# Side-chain substitutions in a nanobody directed at SufE

The target was the bacterial Fe-S metabolism protein SufE: METVNERIDQIVEEFVDLDGREKLELLLDFANRLPPLSADYLAKKENEDRRVHECQTSVFLWPEITDGSMQLVAEVAEEAPTVKGFVAILSEAVASRPQTEAQELPDDLLEKMGLADVLGMLRSRGLRAIVSRVRRELIDAE

The starting binder was a nanobody of 112 residues: EVQLVESGGGLVQAGGSLRLSCVASGIDIEESFLAWYRQPPGNERDWVATIWRDKIKYADSVKGRFTVSRDNAKNTLYLQMNSLEPEDTATYYCWDDFRDIWGQGTLVTVSS

The predicted pose of the binder on its target:
Amino acid sequence: METVNERIDQIVEEFVDLDGREKLELLLDFANRLPPLSADYLAKKENEDRRVHECQTSVFLWPEITDGSMQLVAEVAEEAPTVKGFVAILSEAVASRPQTEAQELPDDLLEKMGLADVLGMLRSRGLRAIVSRVRRELIDAE
Amino acid sequence: EVQLVESGGGLVQAGGSLRLSCVASGIDIEESFLAWYRQPPGNERDWVATIWRDKIKYADSVKGRFTVSRDNAKNTLYLQMNSLEPEDTATYYCWDDFRDIWGQGTLVTVSS
């Protein structure tokens, strides 16, 4: 089973040699991997304040620990595939890994992938905020 | 500097047509994920349509009546609006997903 670090390294390797257009295409392909919310999470969405208020884009995050294992459930507006793709990457990176690996999510993931140079400054700030929030909540979860 | 500038809004009677334009500078619209949104008076912005490469998606409320197109030589995104209804009254915005940049908007008023 690959650690969070190993998964992050593989994702970075997929992006690093791509040009800007190719990076954006790959990011948008990841958007297709984020599953829709289940009925349980649709109900939670209506009853819990899980919106990421730091983002103009509609983003809802449930970074959770189940039996010591991490998961990131999320909903991102279909119309914002850059954010959706990045959230999908985070979700796959942490899926089913021990909570202790939450620290392995780097704060500078966007930069490591080379996305900061191809996205605008406002978009980049939002994505960095999402990484930081997911990392902190997974570390702090009980 | 990236800018998006909408134009073409105005007053039109129900059943009429308008074509909105969004002129971009600082980006290449052919290489960008772009969208049209609208904000009815006193309401939140609603998604209208997106375009990426040759893929276009529309909100259910506008399917069959609105058409998105691009003119790459003019770096301009268009929204052709037909069979307009009073419920289409709104300020219309274009948006660039990669930069999270909005235009200033253009007002469309559809009278009964």

The site on SufE included a helical face bearing Arg21, Leu24, Glu25 and Leu28, a stretch from Glu78 to Thr82, and another from Leu119 to Arg123. The nanobody met it with all three complementarity-determining regions (CDRs) and some framework residues. Numbering runs sequentially along each chain and follows no antibody scheme.

All structures were modelled, and the effects on binding are estimates that have not been tested by experiment. Each trial altered the reference, meaning the best design so far, and was compared with it. Substitutions were always in the binder.

## Polar contacts and the aromatic rings beside them

Trial 1 put glutamine in place of Glu31 in CDR1 and glutamate in place of Asp97 in CDR3. Glu31 had formed a salt bridge with target Arg21. Asp97 had lain against target Ala80, Pro81 and Thr82, hydrogen-bonding to the side chain and backbone of Thr82 and holding Arg123 by a salt bridge and a backbone hydrogen bond. The pair was predicted to diminish binding severely. No reliable binding geometry emerged, and the effects of removing one charge and extending another could not be separated.

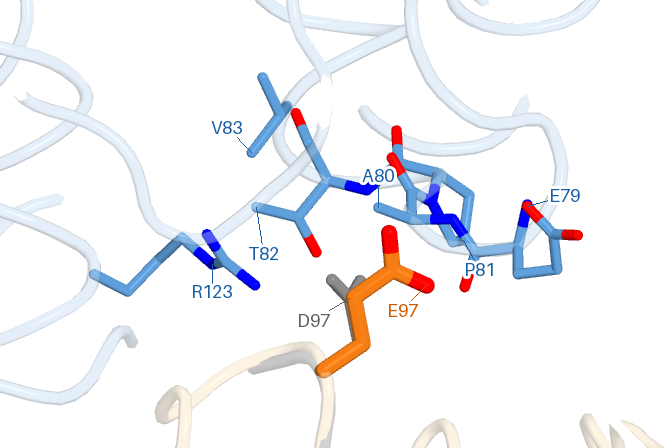
Glutamate in place of Asp97, overlaid on the earlier design's pose near target Thr82 and Arg123, with the old side chain gray, the new one orange and target residues blue. Dashes in these pictures mark polar contacts in a single prediction; the text follows the consensus of the predictions, so the two can differ.

Trial 2 placed isoleucine at CDR2 position 50, where threonine had only grazed target Glu79. The modelled interface deteriorated sharply. Ile50 made fuller contact with Glu79, but binder Phe98 lost touch with target Leu28. A larger, nonpolar group may have been a poor neighbour for the carboxylate.

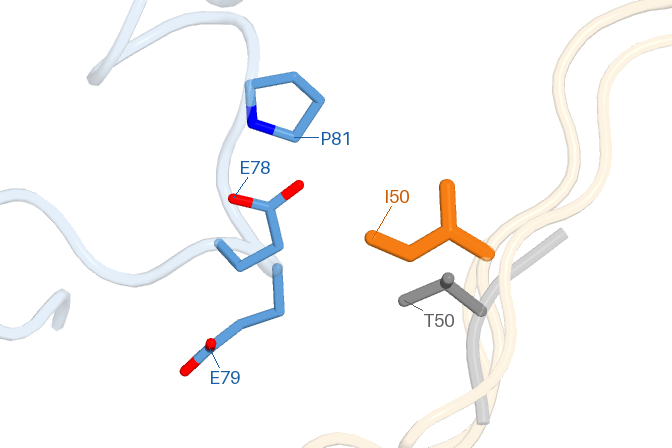
Isoleucine in place of Thr50, near target Glu78, Glu79 and Pro81.

Trial 3 introduced leucine in place of Phe98 and threonine in place of Asp100, both in CDR3. Phe98 had rested on target Leu24, Leu28 and Leu119, with a backbone hydrogen bond to Gly120, while Asp100 had paired with target Arg123. Predicted binding fell steeply. The complex could not be modelled with confidence, and the loss of either the ring or the charge could have been responsible.

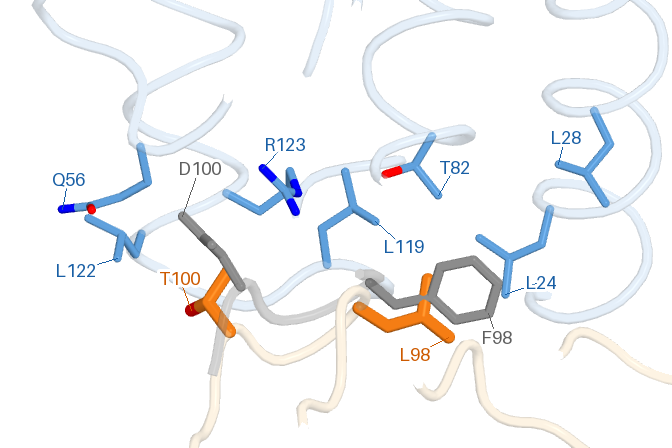
Leucine in place of Phe98 and threonine in place of Asp100, with target Leu24, Leu28, Leu119 and Arg123.

In trial 4, tyrosine took the place of Trp52, a CDR2 residue lying against target Leu28. Predicted binding was essentially unchanged, and the substitution was not retained. Tyr52 kept the Leu28 contact and also reached target Glu25, forming a hydrogen bond. The polar gain may have offset the smaller ring.

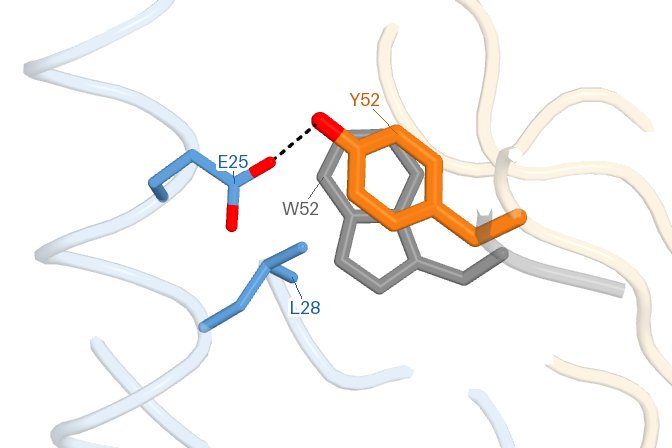
Tyrosine in place of Trp52, beside target Glu25 and Leu28.

Trial 5 combined glutamate in place of Arg53 with tryptophan in place of Asp97. Arg53, in CDR2, had formed a salt bridge with target Glu25 while lying against the like-charged Arg21; Asp97 had linked target Thr82 and Arg123. A large loss of binding was predicted. No dependable pose was found. Glu53 might have been repelled by Glu25, and a bulky indole could not have reproduced the carboxylate's bonds, but neither effect was isolated.

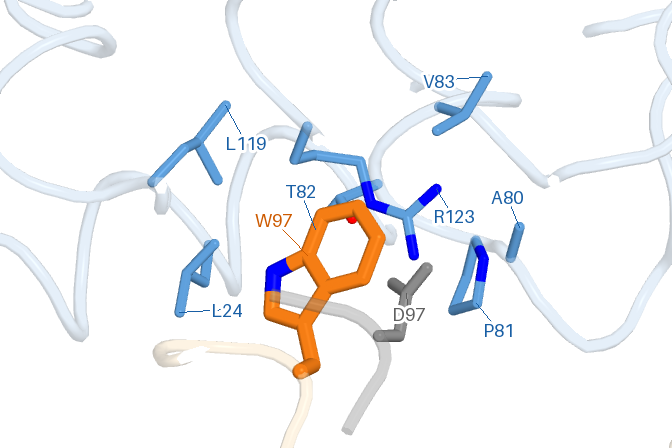
Tryptophan in place of Asp97, near target Pro81, Thr82 and Arg123.

Trial 6 changed CDR1, with isoleucine in place of Glu31, the partner of target Arg21, and tyrosine in place of Phe33, which had touched target Pro81. The modelled interface deteriorated. Ile31 still touched Arg21 without a salt bridge, and Tyr33 reached Leu28 as well as Pro81. Further away, binder Phe98 and Arg99 lost contacts with target Gly120, and framework Trp102 lost its hydrogen bond to target Gln56. The pair may have shifted how the binder sat.

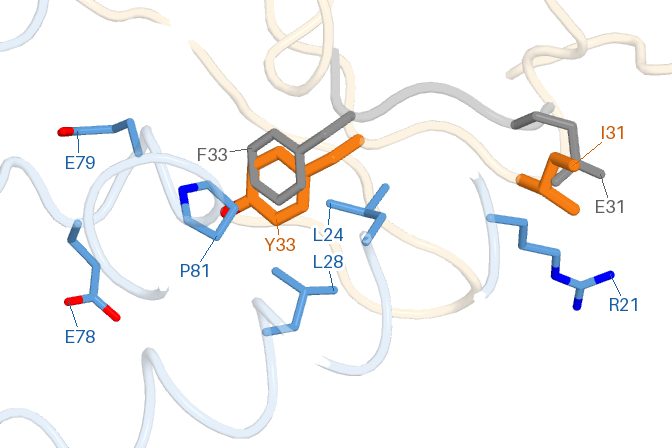
Isoleucine in place of Glu31 and tyrosine in place of Phe33, with target Arg21, Leu28 and Pro81.

## CDR3 and the segment around target Gly120

Trial 7 put tyrosine in place of Phe98, which had lain among the target's leucines, and leucine in place of Ile101, which had brushed target Leu122. These substitutions were predicted to diminish binding greatly. The model gave no trustworthy arrangement of the chains. A hydroxyl could be costly in such nonpolar surroundings, although Leu101 may also have contributed.

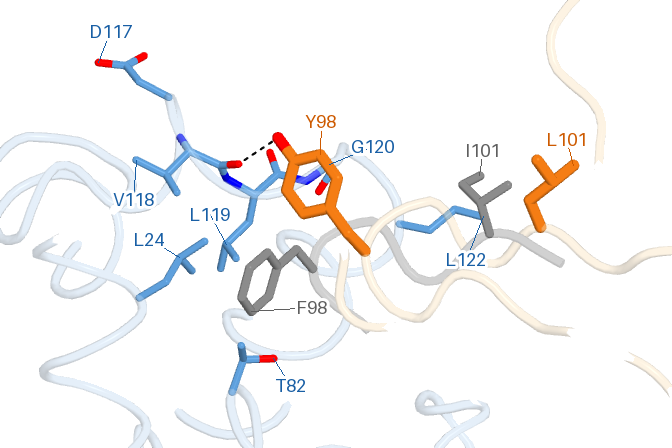
Tyrosine in place of Phe98 and leucine in place of Ile101, near target Leu24, Leu119 and Leu122.

Trial 8 tested glutamate in place of Asp100, a salt-bridge partner of target Arg123. Predicted binding dropped drastically. No convincing complex was obtained even though the charge was conserved, which suggested that this position depended on the shorter reach of aspartate.

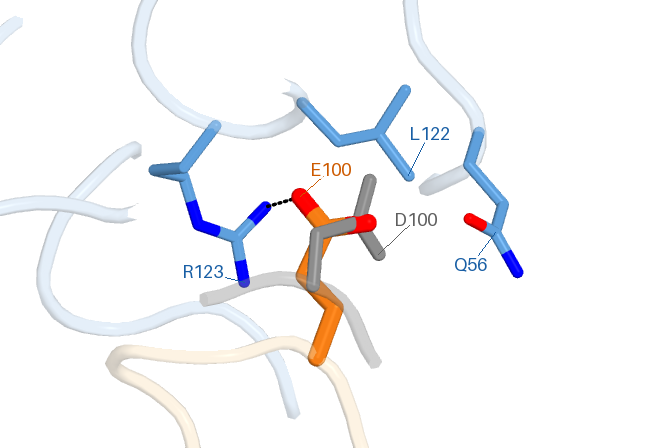
Glutamate in place of Asp100, near target Gln56, Leu122 and Arg123.

Trial 9 placed tyrosine at position 99, where arginine had rested against target Gly120. The substitution was predicted to diminish binding. Tyr99 only skimmed target Val118, Gly120 and Arg123. Binder Phe98 exchanged its contact with target Leu28 for one with Gly20, and binder Trp52 reached target Leu24. The ring apparently disturbed the fit without finding a surface of its own.

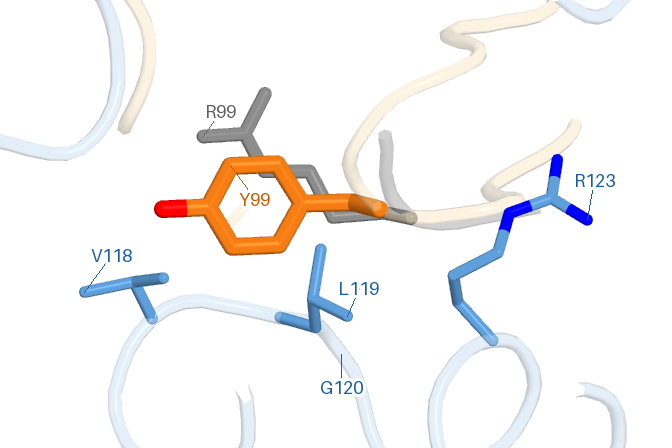
Tyrosine in place of Arg99, with target Val118, Gly120 and Arg123.

## The helical face and the surface around target Pro81

Trial 10 brought together tyrosine in place of Trp52, which had touched target Leu28, and glutamate in place of Asp97, which had bonded to target Thr82 and Arg123. The pair was predicted to boost binding, and this design became the reference. Tyr52 again hydrogen-bonded to target Glu25, while Glu97 preserved the contacts of the aspartate. Since Tyr52 alone had been neutral, the gain pointed to Glu97, at least in its company. The longer side chain may have reached the same partners more comfortably, and so was unlikely to explain trial 1 by itself.

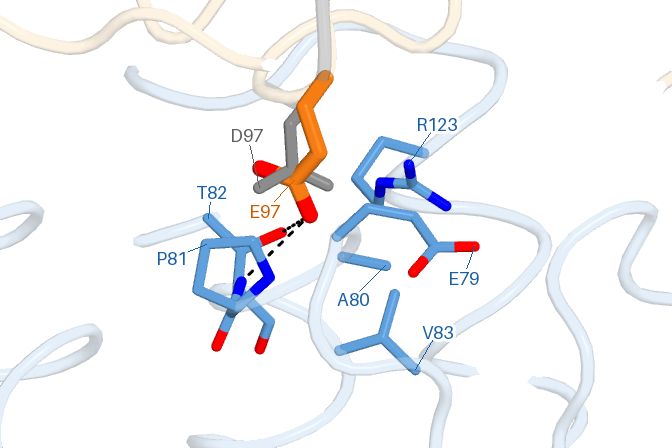
Glutamate in place of Asp97, with target Ala80, Pro81, Thr82 and Arg123.

Trial 11 introduced tyrosine in place of Arg53, which had paired with target Glu25 close to the positive charge of Arg21. The modelled interface deteriorated markedly. Tyr53 lay against both residues and hydrogen-bonded to the Arg21 backbone, but the salt bridge was gone. Also lost were the bond from binder Tyr52 to Glu25, the salt bridge from binder Asp100 to target Arg123, and the contact of binder Trp95 with target Ala80. In this setting, the ring seemed to gain its contacts at the expense of others.

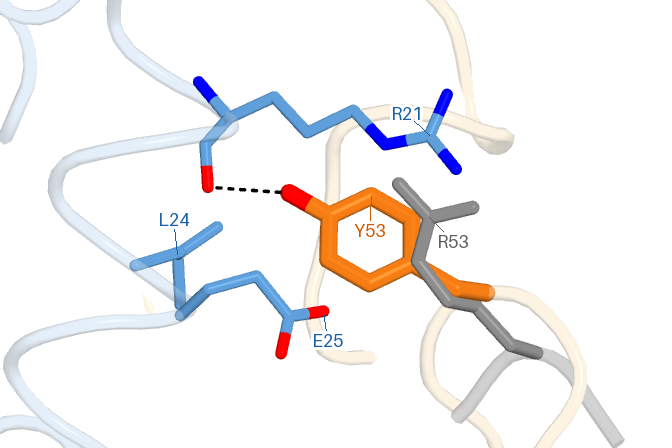
Tyrosine in place of Arg53, beside target Arg21, Leu24 and Glu25.

Trial 12 again put tyrosine in place of Arg53, the partner of target Glu25, now with tyrosine in place of Phe33, the neighbour of target Pro81. The modelled interface improved, and both substitutions entered the reference. Tyr33 kept the Pro81 contact, while Tyr53 touched Arg21 and Glu25 only lightly, and the losses elsewhere seen in trial 11 did not recur. Tyr33 was the sole difference from that trial, so it appeared to make Tyr53 acceptable, although its own contacts did not show how.

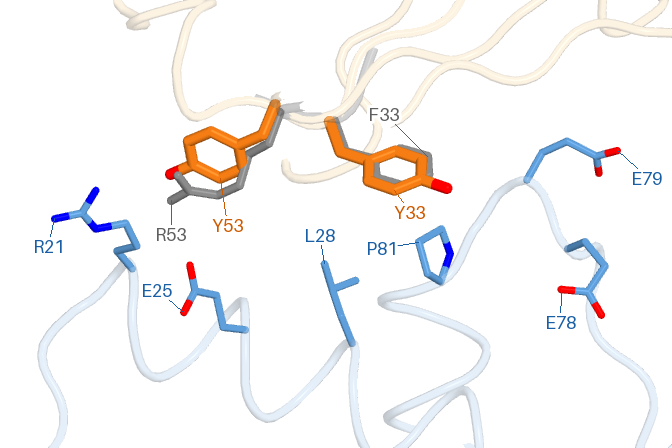
Tyrosine in place of both Phe33 and Arg53, with target Arg21, Glu25 and Pro81.

## The CDR3 edge and the CDR2 pair

Trial 13 tested glutamine in place of Arg99, which by then made only glancing contact with target Val118, Leu119, Leu122 and Arg123. Glutamine was predicted to boost binding and was carried forward. It too touched the target only lightly. However, binder Phe98 regained its contact with target Leu119 and its backbone hydrogen bond to Gly120, and binder Tyr33 reached target Leu28. A neutral, flexible side chain, less bulky than arginine or tyrosine, may have let the loop settle beside the positive Arg123.

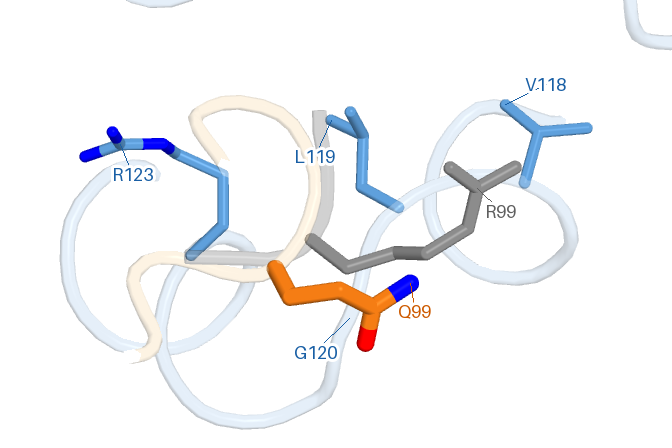
Glutamine in place of Arg99, near target Leu119, Gly120 and Arg123.

Trial 14 put phenylalanine in place of Tyr52 and asparagine in place of Tyr53. Tyr52 had touched target Leu28 and hydrogen-bonded to Glu25, and Tyr53 now lay against target Arg21. Predicted binding was greatly diminished. Phe52 retained only Leu28. Asn53 hydrogen-bonded to Arg21 and binder Glu31 recovered its salt bridge there, but these gains apparently did not make up for the lost Glu25 bond, the lost ring at position 53, or both.

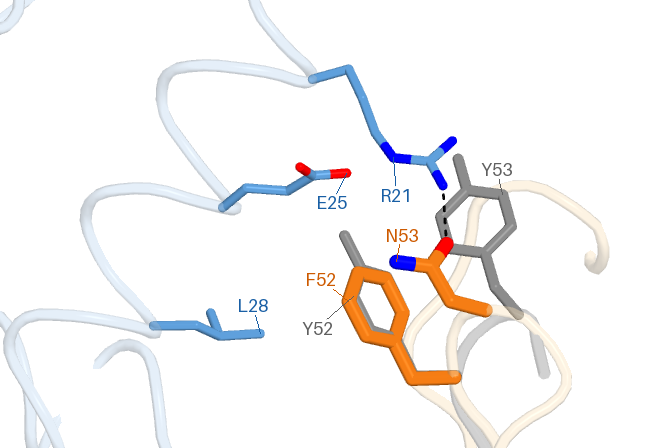
Phenylalanine in place of Tyr52 and asparagine in place of Tyr53, with target Arg21, Glu25 and Leu28.

Trial 15 introduced proline in place of Phe98, then in contact with target Leu24, Thr82 and Leu119, and methionine in place of the lightly engaged Gln99. The modelled interface deteriorated severely. Pro98 kept Leu24 and the backbone bond to target Gly120 but no longer reached Thr82 or Leu119, while Met99 rested on Gly120. Binder Asp100 lost contact with target Leu122, and Trp102 its bond to target Gln56. Proline probably left the nonpolar patch underfilled, though methionine's share was unknown.

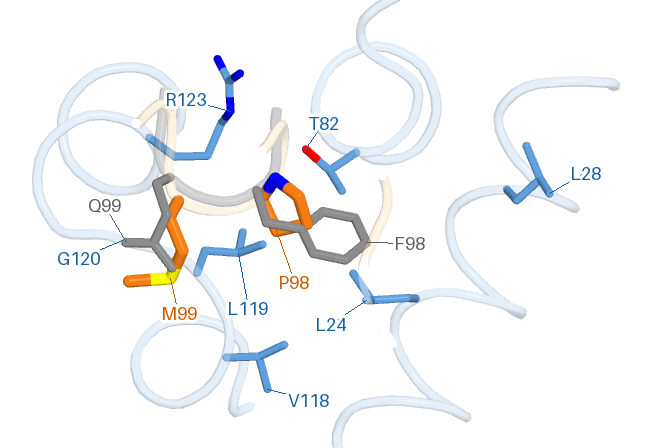
Proline in place of Phe98 and methionine in place of Gln99, with target Leu24, Thr82, Leu119 and Gly120.

Trial 16 combined glutamate in place of Tyr52, the partner of target Glu25 and Leu28, with tyrosine in place of Phe98, which had lain against target Leu24 and Leu119. The pair was predicted to diminish binding sharply. No credible pose resulted. Either a negative charge facing Glu25 or a hydroxyl among the leucines could have been at fault.

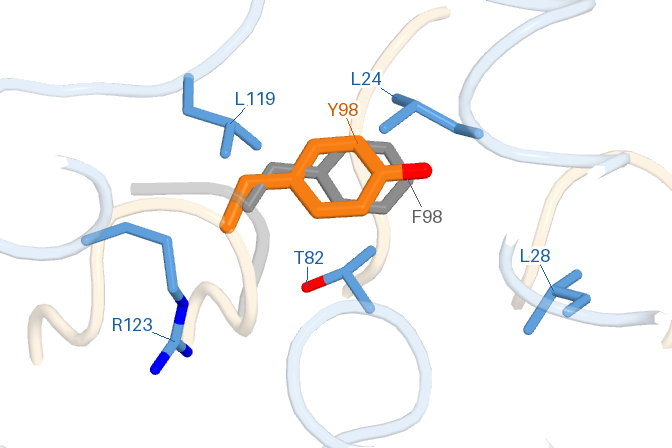
Tyrosine in place of Phe98, near target Leu24, Leu28, Thr82 and Leu119.

Trial 17 tested phenylalanine alone in place of Tyr52, removing the hydroxyl that had bonded to target Glu25. Predicted binding declined steeply. Phe52 still touched target Leu28 but left Glu25, and binder Asp100 lost contact with target Leu122. The hydroxyl therefore seemed important for a ring of this size; the original tryptophan may have managed without that bond through its larger surface. This substitution could by itself have accounted for trial 14.

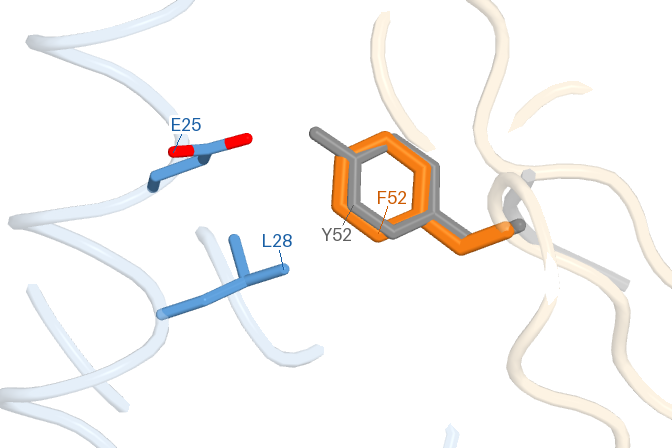
Phenylalanine in place of Tyr52, beside target Glu25 and Leu28.

Trial 18 paired phenylalanine in place of Tyr52, the hydrogen-bond partner of target Glu25, with histidine in place of Tyr53, the neighbour of target Arg21. The modelled interface deteriorated substantially. His53 hydrogen-bonded to Arg21 and the salt bridge from binder Glu31 returned, but Phe52 touched only target Leu28. Like asparagine, histidine did not rescue Phe52, and its own merit remained uncertain.

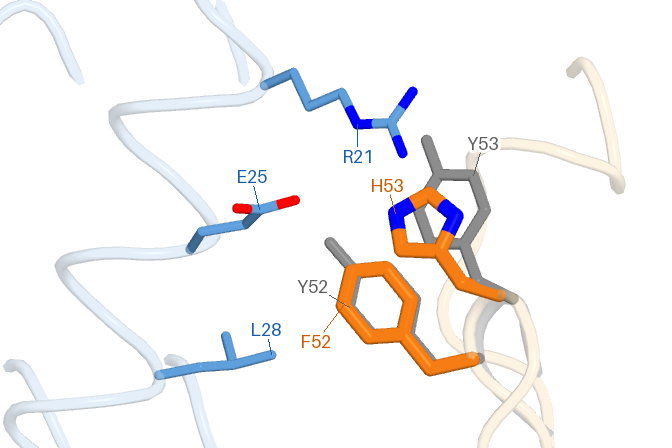
Phenylalanine in place of Tyr52 and histidine in place of Tyr53, with target Arg21, Glu25 and Leu28.

## The interface as a whole

The best design overall came from trial 13 and carried Tyr33, Tyr52, Tyr53, Glu97 and Gln99. Its interface was modelled with confidence, and it was predicted to bind far better than the starting nanobody.

Its sequence was: EVQLVESGGGLVQAGGSLRLSCVASGIDIEESYLAWYRQPPGNERDWVATIYYDKIKYADSVKGRFTVSRDNAKNTLYLQMNSLEPEDTATYYCWDEFQDIWGQGTLVTVSS

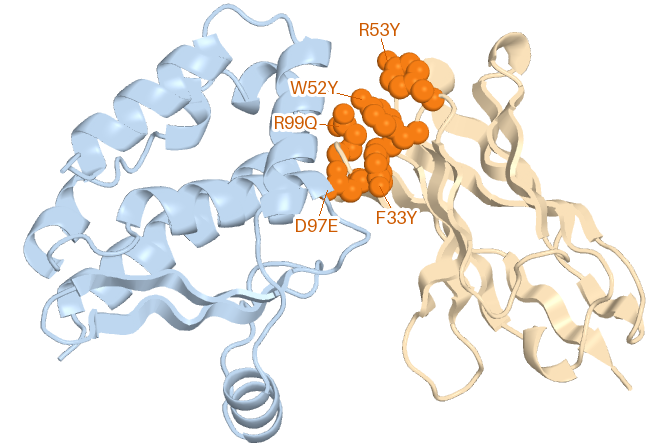
The final complex, with the target pale blue, the binder pale orange and the side chains that differ from the start as orange spheres.

In CDR3, the predictions favored glutamate at position 97, bridging target Thr82 and Arg123, and the shorter aspartate at position 100, also paired with Arg123. Phenylalanine at position 98 covered target Leu24 and Leu119 while its backbone bonded to Gly120. Every design that replaced it fared much worse, though each carried a second substitution. Position 99 made little contact and was best served by neutral glutamine. Binder Trp47 and Trp95 against target Glu79, Ile101 against Leu122 and Trp102 bonded to Gln56 supplied further contacts, but were not tested individually.

At the helical face, the predictions favored tyrosine at binder position 52, with its ring on target Leu28 and its hydroxyl directed at Glu25. Tyrosine at position 53, against target Arg21, helped only together with Tyr33, which spanned target Leu28 and Pro81. The models argued against isoleucine at position 50, phenylalanine at 52, tyrosine at 99 and glutamate at 100. They also cautioned against judging a substitution by its local contacts, since a new contact was often accompanied by losses elsewhere in the interface.